# Reading a minibinder's interface with a DUF1492 protein

The target is a DUF1492 domain-containing protein from Bacillota, and the sequence here may be just one domain of it.

Target sequence: MTAKEYLGQAYRLDQRIDAKLEQVSNLRALATKATATISDMPRSSSPNLQHMESTILKIIDLEQEINEDIDRLVDLKKEITAAIKVVTVPEYQMVLELRYLCYKRWEEIAVSMNYTTANVFLIHGKALREIHVPA

The site is long and mostly helical. Target residues Leu49, Met52, Ile56, Ile59 and Ile60 form a hydrophobic strip, with acidic residues such as Glu53, Glu63, Asp14 and Asp18 beside and beyond it. The binder is a helical miniprotein of 78 residues.

Starting design: DADESAIAIAFRALGNPEGRAFLREQLRRFREAAESARRSGDEGPVAEFLRFLSFIRRALEVGFSARIERRLRERREQ

Computed backbone of the complex, before any changes:
């Protein structure tokens, strides 16, 4: 695993959490709608109780996954923070923090540091060489 | 109030594997009872199933908010 892949793990996990949050929101809307539909029952004799149960079970599963993913994200950020702190050159450390812990775009990093994006890319490449990727 | 107490109980059950297994089994039992009773024209157990679903849904919403707040606090501390 490259240093870039290692440091990028937090962003990917955070994106996965956001996707699961959206799924839960959609499933909650379905669960609420299904309950309202039952109030109109005279037309169709049978609400699909199995589908309603399944929707709730999916929410239970997703919330457990989100909770576990959040705990992993906290631990992963601590690990990445420690790895970046080994890099003692202040500019190297700053680029890595802004990119991999704050999720800043390269243009935003350049503005923050008062550098060109080309200079930020150069610093980033040098900074990655200082990262020790665990086995 | 009685609904808030039932939601709090469901919230605590959702916090551990045994409680989640219990809620899943109770959901299955209520659904099966509701389906069986409905074949006989009895809608009482359908109402009980929906009430139980509502308590679990609301408990999930409470638990979800608490977990989101923890994550937001951690981001602010960065």
């Amino acid at each position: 695993m490259t240093a870039k892949e290692y440091l990028g793990q937090a962003y990917r996990l955070d994106q996965r959490i956001d996707a699961k949050l959206e799924q839960v929101s959609n499933l909650r809307a379905l669960a609420t709608k299904a309950t309202a539909t039952i109030s109109d029952m005279p037309r169709s004799s049978s609400p699909n109780l199995q589908h309603m149960e399944s929707t709730i079970l999916k929410i239970i599963d997703l919330e457990q996954e989100i909770n576990e993913d959040i705990d992993r994200l906290v631990d992963l950020k601590k690990e990445i923070t420690a790895a970046i702190k080994v890099v003692t050159v202040p500019e190297y450390q700053m680029v890595l923090e802004l990119r991999y812990l704050c999720y800043k775009r390269w243009e935003e990093i350049a503005v923050s540091m008062n550098y060109t994006t080309a200079n930020v890319f150069l610093i980033h490449g040098k900074a990655l060489r200082e990262i020790h990727v665990p086995a | 109030d009685a609904d808030e107490s039932a939601i709090a109980i469901a919230f605590r059950a959702l916090g551990n594997p045994e409680g989640r297994a219990f809620l899943r089994e109770q959901l299955r039992r209520f659904r099966e009872a509701a389906e069986s009773a409905r074949r006989s024209g009895d809608e009482g157990p359908v109402a009980e199933f929906l009430r139980f679903l509502s308590f679990i849904r609301r408990a999930l919403e409470v638990g979800f908010s608490a977990r989101i707040e923890r994550r937001l606090r951690e981001r602010r501390e960065q």

All structures and binding effects here are computed; none comes from a laboratory measurement. Each mutant is built on and compared with the reference, the best design so far. Its substitutions come in pairs, so their effects can be hard to separate.

## Arg31Tyr and Arg57Ala

Problem: Binder Arg31 forms a salt bridge with target Glu53, and binder Arg57 rests on target Ala31 and Ile56. If I introduce tyrosine in place of Arg31 and alanine in place of Arg57, does predicted binding go down?

Solution: Yes, it drops sharply, and no reliable complex emerges. Losing both a charge pair and a long packing side chain may be too much.

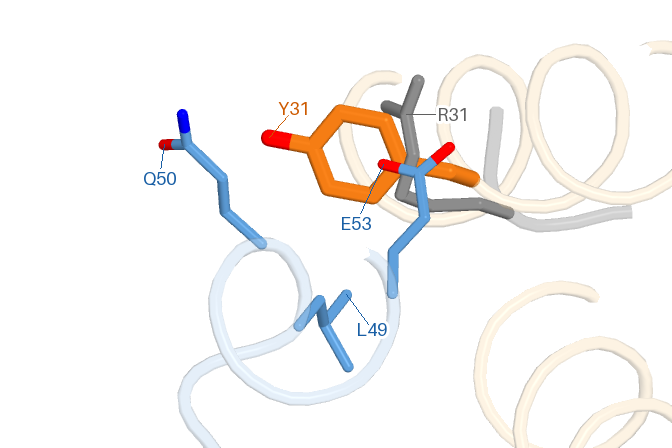
Arg31Tyr near target Leu49, Gln50 and Glu53, with the old side chain gray, the new one orange and target residues blue. In every panel, a dashed line is a polar contact in that particular model; the description keeps to bonds found in a majority of the models.

## Val46Ser and Leu60Glu

Problem: Binder Val46 touches target Leu49, while binder Leu60, in the third helix, lies against target Ile59, Ile60 and Glu63. Could serine in place of Val46 and glutamate in place of Leu60 cost the binder some grip?

Solution: Yes, the predicted grip loosens greatly, leaving the placement uncertain. Both substitutions put polar groups against hydrophobic surface, probably at the cost of shedding water.

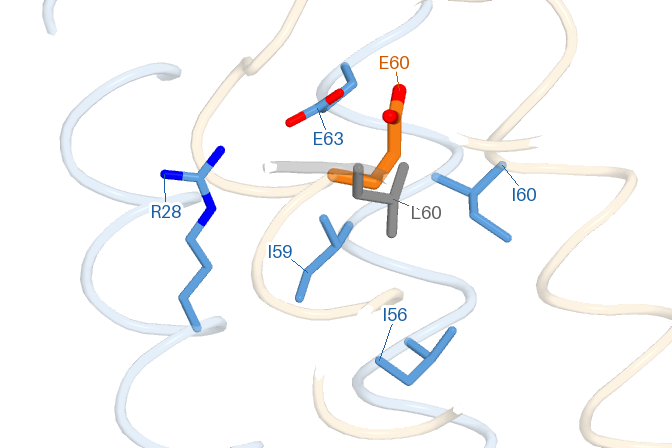
Leu60Glu laid onto the earlier design's pose, near target Ile59, Ile60 and Glu63.

## Leu60Phe and Phe64Tyr

Problem: One turn from Leu60, binder Phe64 contacts target Leu21, Val24, Arg28 and Glu63. With phenylalanine in place of Leu60 and tyrosine in place of Phe64, does the mutant retain, exceed or fall short of the reference's binding?

Solution: It falls far short in the prediction. Position 60 loses target Ile59 and position 64 loses target Leu21, suggesting that the bulkier pair fits poorly.

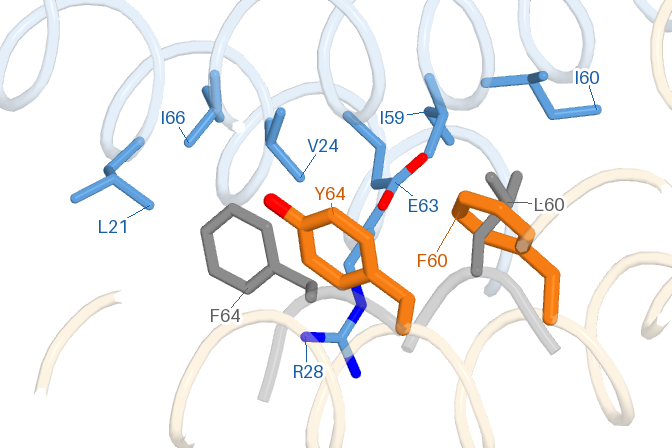
Leu60Phe and Phe64Tyr among target Leu21, Val24, Arg28 and Ile59.

## Leu14Lys and Leu60Lys

Problem: Binder Leu14, in the first helix, shares target Ile60 with binder Leu60. If I put lysine in place of both leucines, does binding go down?

Solution: Yes, predicted binding plunges, with no dependable docked structure. Crowding positive charges around an isoleucine is a plausible cause.

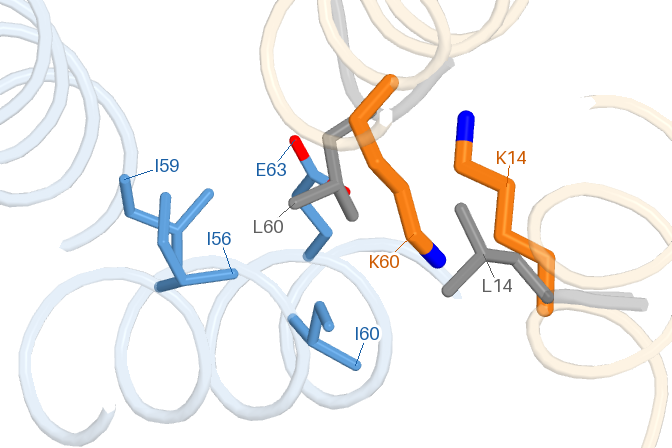
Leu14Lys and Leu60Lys near target Ile56, Ile59 and Ile60.

## Arg24Lys and Phe49Tyr

Problem: Binder Arg24 pairs with target Asp61, and binder Phe49 leans on target Leu49 and Glu53. Could lysine in place of Arg24 and tyrosine in place of Phe49 weaken the hold?

Solution: Yes, the modelled hold weakens. Lys24 keeps the salt bridge and Tyr49 hydrogen-bonds to target Glu53, but binder Arg31 and Arg38 lose contacts, which may outweigh that gain.

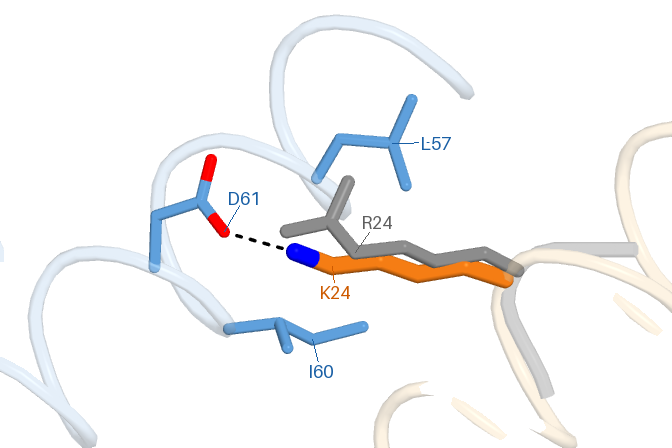
Arg24Lys beside target Leu57, Ile60 and Asp61.

## Gly15Gln and Arg71Lys

Problem: Binder Gly15 has no lasting target contact, while binder Arg71 bridges target Asp14 and Asp18 and touches Ile17 and Ile70. How does binding compare with glutamine in place of Gly15 and lysine in place of Arg71?

Solution: It is predicted to exceed the reference's, and both substitutions carry forward. Lys71 keeps the salt bridges but leaves target Ile70, and binder Leu27 reaches target Ile56. The contacts offer no clear explanation, though Gln15, still off the interface, might steady its helix.

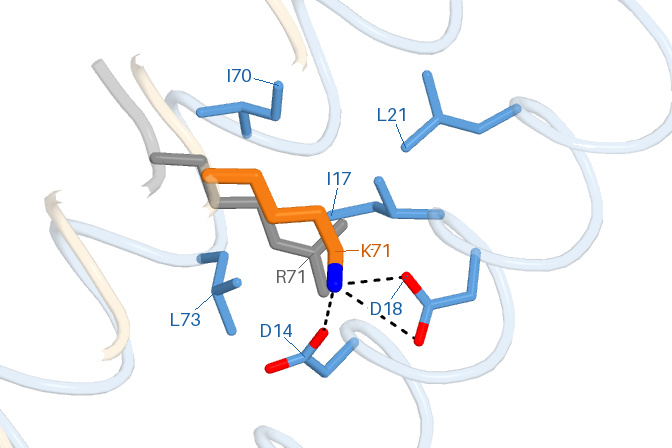
Arg71Lys near target Asp14, Ile17 and Asp18.

## Leu53Gln and Glu61Pro

Problem: Binder Leu53 sits on target Met52 and Ile56, and binder Glu61 lies against target Arg28. If I introduce glutamine in place of Leu53 and proline in place of Glu61, does binding drop?

Solution: Yes, the prediction is weaker. Gln53 loses target Ile56, and Pro61 only grazes Arg28. Proline may also distort the helix, as binder Leu60 and Phe64 both lose contacts.

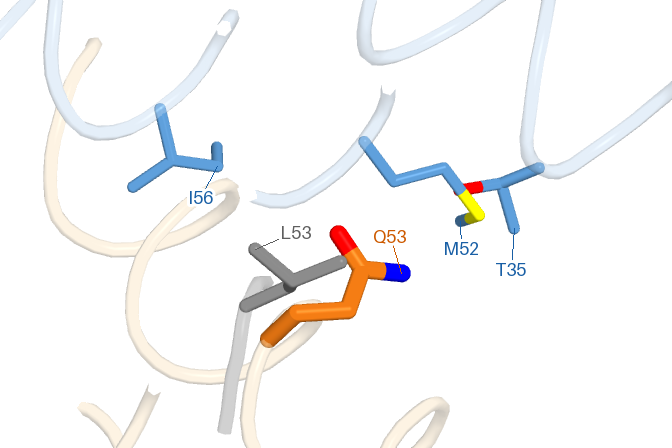
Leu53Gln beside target Met52 and Ile56.

## Arg57Gln and Gln78Met

Problem: Binder Arg57 meets target Ala31 and Ile56, and the binder's terminal Gln78 hydrogen-bonds to the backbone of target Leu101. Could glutamine in place of Arg57 and methionine in place of Gln78 loosen the grip?

Solution: No, the computed grip stays about the same, so the reference stands. Gln57 preserves the packing and hydrogen-bonds to target Thr32, while Met78 settles on target Val74, Lys77 and Lys78. Position 57 apparently can do without a charge.

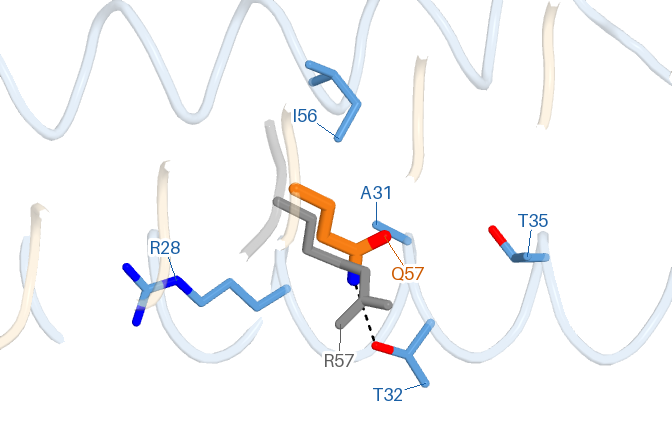
Arg57Gln near target Ala31, Thr32 and Ile56.

## Arg38Met and Leu60Glu

Problem: Binder Arg38 hydrogen-bonds to the backbone of target Pro47, and binder Leu60 covers target Ile59 and Ile60. Does methionine in place of Arg38, with glutamate in place of Leu60, retain the reference's binding?

Solution: Predicted binding falls short. Met38 loses the hydrogen bond. Glu60 gains a salt bridge to target Arg28, but leaves Ile60 and sits near the like-charged Glu63, probably a poor exchange.

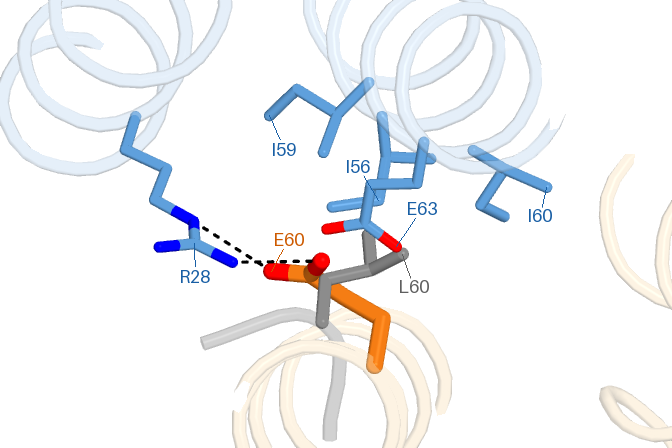
Leu60Glu among target Arg28, Ile59, Ile60 and Glu63.

## Leu14Phe and Leu50Met

Problem: Binder Leu14 touches target Ile60, and binder Leu50 spans target Ile38 and Met52. If I try phenylalanine in place of Leu14 and methionine in place of Leu50, does binding go down?

Solution: Yes, modelled binding drops. Phe14 merely brushes target Gln64, and Met50 loses target Ile38. Both remain hydrophobic, so shape is the likelier problem.

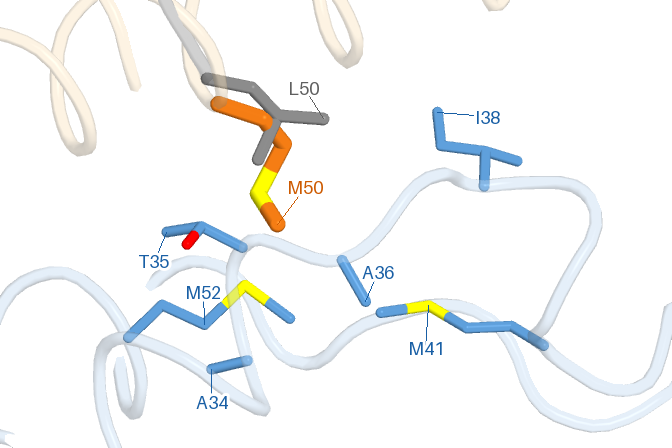
Leu50Met near target Ile38 and Met52.

## Arg38Ala and Leu60Ile

Problem: Binder Arg38 reaches the target's Ser46 and Pro47 loop, and binder Leu60 contacts target Ile59 and Ile60. Could alanine in place of Arg38 and isoleucine in place of Leu60 cost some grip?

Solution: Yes, the predicted grip loosens. Ala38 makes no lasting contact, and the new isoleucine packs only against target Ile59. Branching close to the backbone may suit this spot poorly.

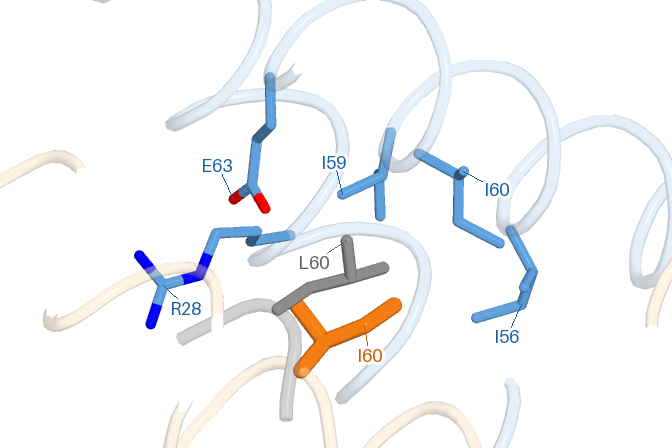
Leu60Ile near target Ile56, Ile59 and Ile60.

## Leu60Tyr and Phe64Val

Problem: Binder Leu60 and Phe64 together cover target Ile59, Ile60, Leu21, Val24 and Arg28. Where does binding land with tyrosine in place of Leu60 and valine in place of Phe64?

Solution: Far below the reference, in the prediction. Tyr60 hydrogen-bonds to the backbone of target Ile60 but loses Ile59. Val64 seems too short to reach the ring's former partners.

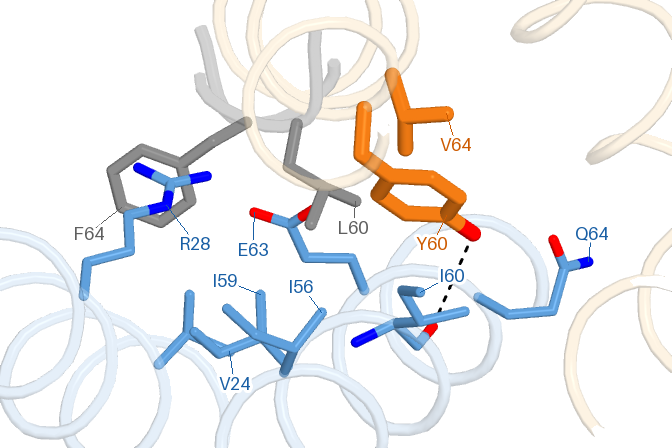
Leu60Tyr and Phe64Val near target Val24, Arg28, Ile60 and Glu63.

## Val46Thr and Arg67Ile

Problem: Binder Val46 has no stable contact in this reference. Binder Arg67 forms a salt bridge with target Glu63 and lies along Ile66 and Asn67. If I introduce threonine in place of Val46 and isoleucine in place of Arg67, does binding go down?

Solution: No, predicted binding rises greatly, and this mutant becomes the reference. Ile67 packs against the same residues without the salt bridge, while Thr46 skims target Leu49. A compact hydrophobe may suit the surface around target Ile66, though neither substitution is tested alone.

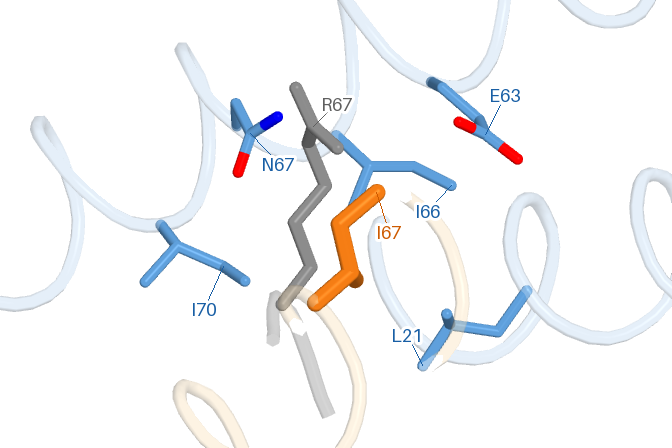
Arg67Ile against target Glu63, Ile66 and Asn67.

## Arg70Ser and Glu74Lys

Problem: Binder Arg70 hydrogen-bonds to target Asn67 and pairs with Asp71. Binder Glu74 pairs with target Lys77 but sits near Asp14. Could serine in place of Arg70 and lysine in place of Glu74 loosen the grip?

Solution: Yes, the computed grip loosens. Ser70 hardly reaches target Ile70, Lys74 rests on target Val74, and binder Arg75 loses target Asp14. The broken salt bridges probably contribute.

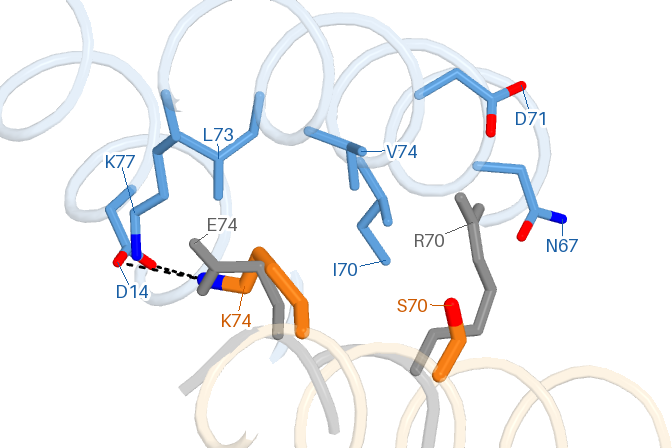
Arg70Ser and Glu74Lys near target Asn67, Asp71 and Lys77.

## Leu14Ala and Glu35Gln

Problem: Binder Leu14 contacts target Ile60, and binder Glu35 grazes target Leu49 and Gln50. Does alanine in place of Leu14, with glutamine in place of Glu35, match the reference?

Solution: It roughly retains the predicted binding, and the reference stays. Both new residues make only glancing contacts, suggesting that Leu14's packing is dispensable here.

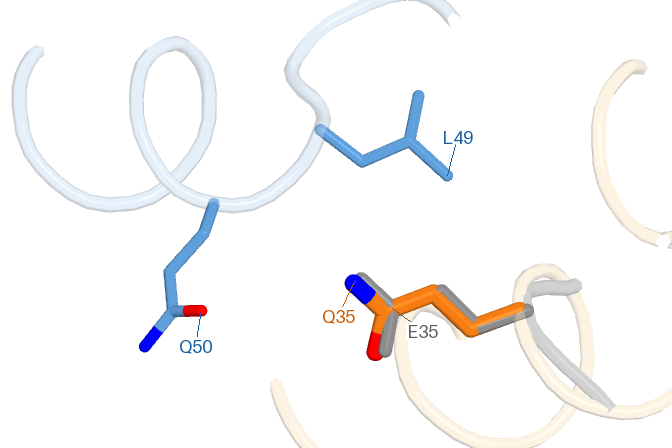
Glu35Gln beside target Leu49 and Gln50.

## Glu35Ser and Leu60Met

Problem: Binder Glu35 skims target Leu49 and Gln50, while binder Leu60 now meets target Ile56, Ile59, Ile60 and Glu63. If I use serine in place of Glu35 and methionine in place of Leu60, does binding drop?

Solution: Yes, it is predicted to drop. Ser35 brushes target Ser46, and Met60 keeps the isoleucines but loses Glu63. Methionine's flexibility may make it a looser fit.

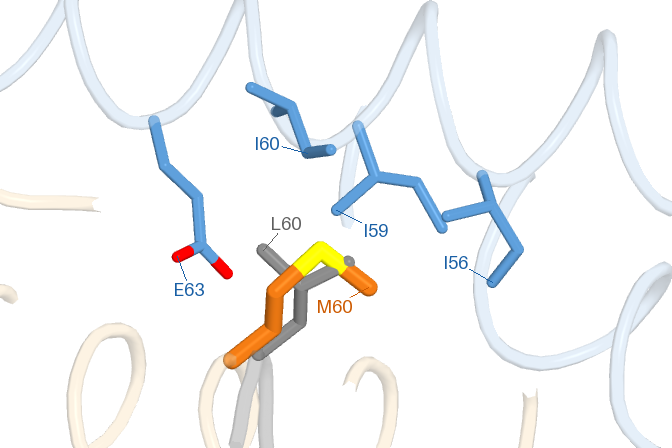
Leu60Met against target Ile56, Ile59 and Ile60.

## Arg38Glu and Glu74Val

Problem: Binder Arg38 holds the backbone of target Pro47, and binder Glu74 contacts target Leu73 and Lys77. Could glutamate in place of Arg38 and valine in place of Glu74 cost some grip?

Solution: No, the modelled grip is about as before, leaving the reference unchanged. Glu38 scarcely touches the target loop. Val74 keeps Leu73 and drops both the salt bridge and the repulsion from target Asp14, effects that may cancel.

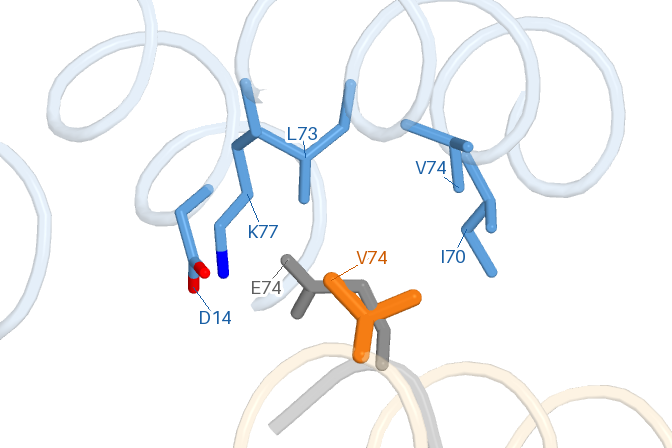
Glu74Val near target Asp14, Leu73 and Lys77.

## Leu53Lys and Arg75His

Problem: Binder Leu53 covers target Met52 and Ile56, while binder Arg75 pairs with target Asp14 and touches Tyr103. How does the mutant with lysine in place of Leu53 and histidine in place of Arg75 compare?

Solution: Predicted binding falls far short, with no trustworthy pose. Lysine brings charge to the hydrophobic strip, and mostly neutral histidine is unlikely to keep the salt bridge.

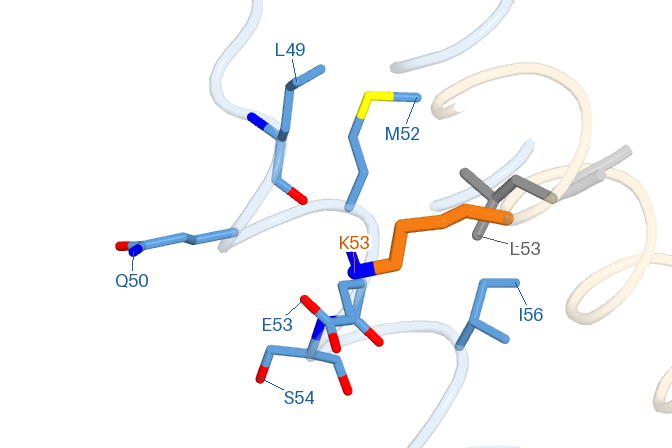
Leu53Lys laid onto the earlier design's pose, near target Met52, Glu53 and Ile56.

## Leu60Phe and Glu74Val

Problem: Binder Leu60 nestles among target Ile56, Ile59 and Ile60, and binder Glu74 pairs with target Lys77. If I introduce phenylalanine in place of Leu60 and valine in place of Glu74, does binding go down?

Solution: Yes, computed binding drops. Phe60 keeps leucine's partners, but binder Arg70 loses its hydrogen bonds to target Asn67. Since Val74 is tolerated alongside Glu38, the larger ring is the likelier cause.

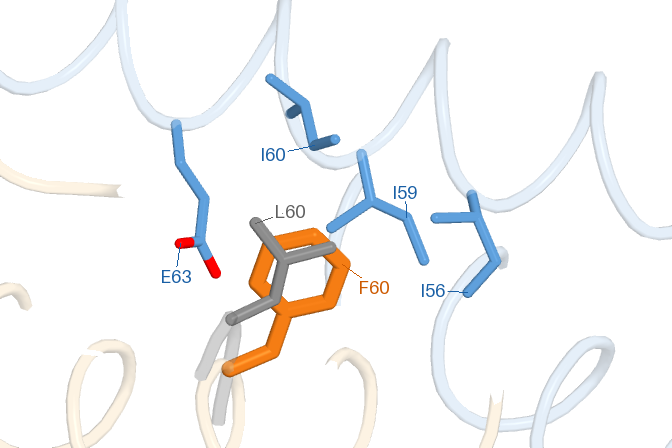
Leu60Phe among target Ile56, Ile59, Ile60 and Glu63.

## What this target wants

The best design is the Val46Thr and Arg67Ile mutant, which also carries Gln15 and Lys71. It is predicted to bind far better than the start, with a confidently modelled interface.

Final design: DADESAIAIAFRALQNPEGRAFLREQLRRFREAAESARRSGDEGPTAEFLRFLSFIRRALEVGFSAIIERKLRERREQ

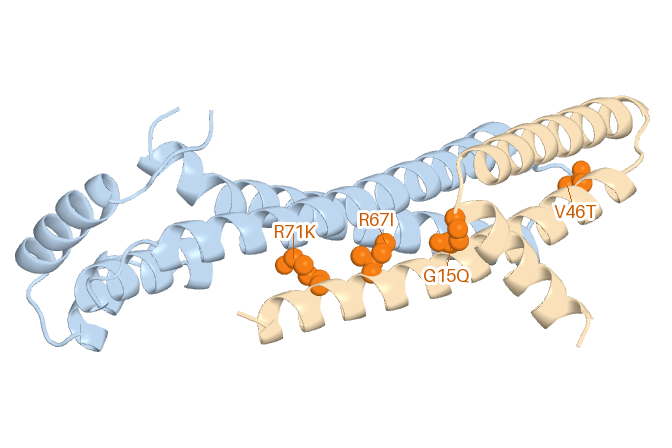
The final complex, with the target pale blue, the binder pale orange and side chains that differ from the start as orange spheres.

The predictions favor a hydrophobic face on the binder's third helix. Leucines at 50, 53 and 60 cover target Met52, Ile56, Ile59 and Ile60, phenylalanine at 64 meets target Val24 and Arg28, and isoleucine at 67 meets target Ile66. Every mutant that replaces Leu60 fares worse, though each carries a second substitution.

Around that face, they favor keeping positive side chains opposite target acids: binder Arg24 with Asp61, Arg31 with Glu53, Arg70 with Asp71, Lys71 with Asp14 and Asp18, and Arg75 with Asp14. Binder positions 14, 35, 38, 57, 74 and 78 each accept some change. The predictions argue against polar or charged groups on the hydrophobic strip, aromatic rings at 60, a small residue at 64, and proline within the third helix.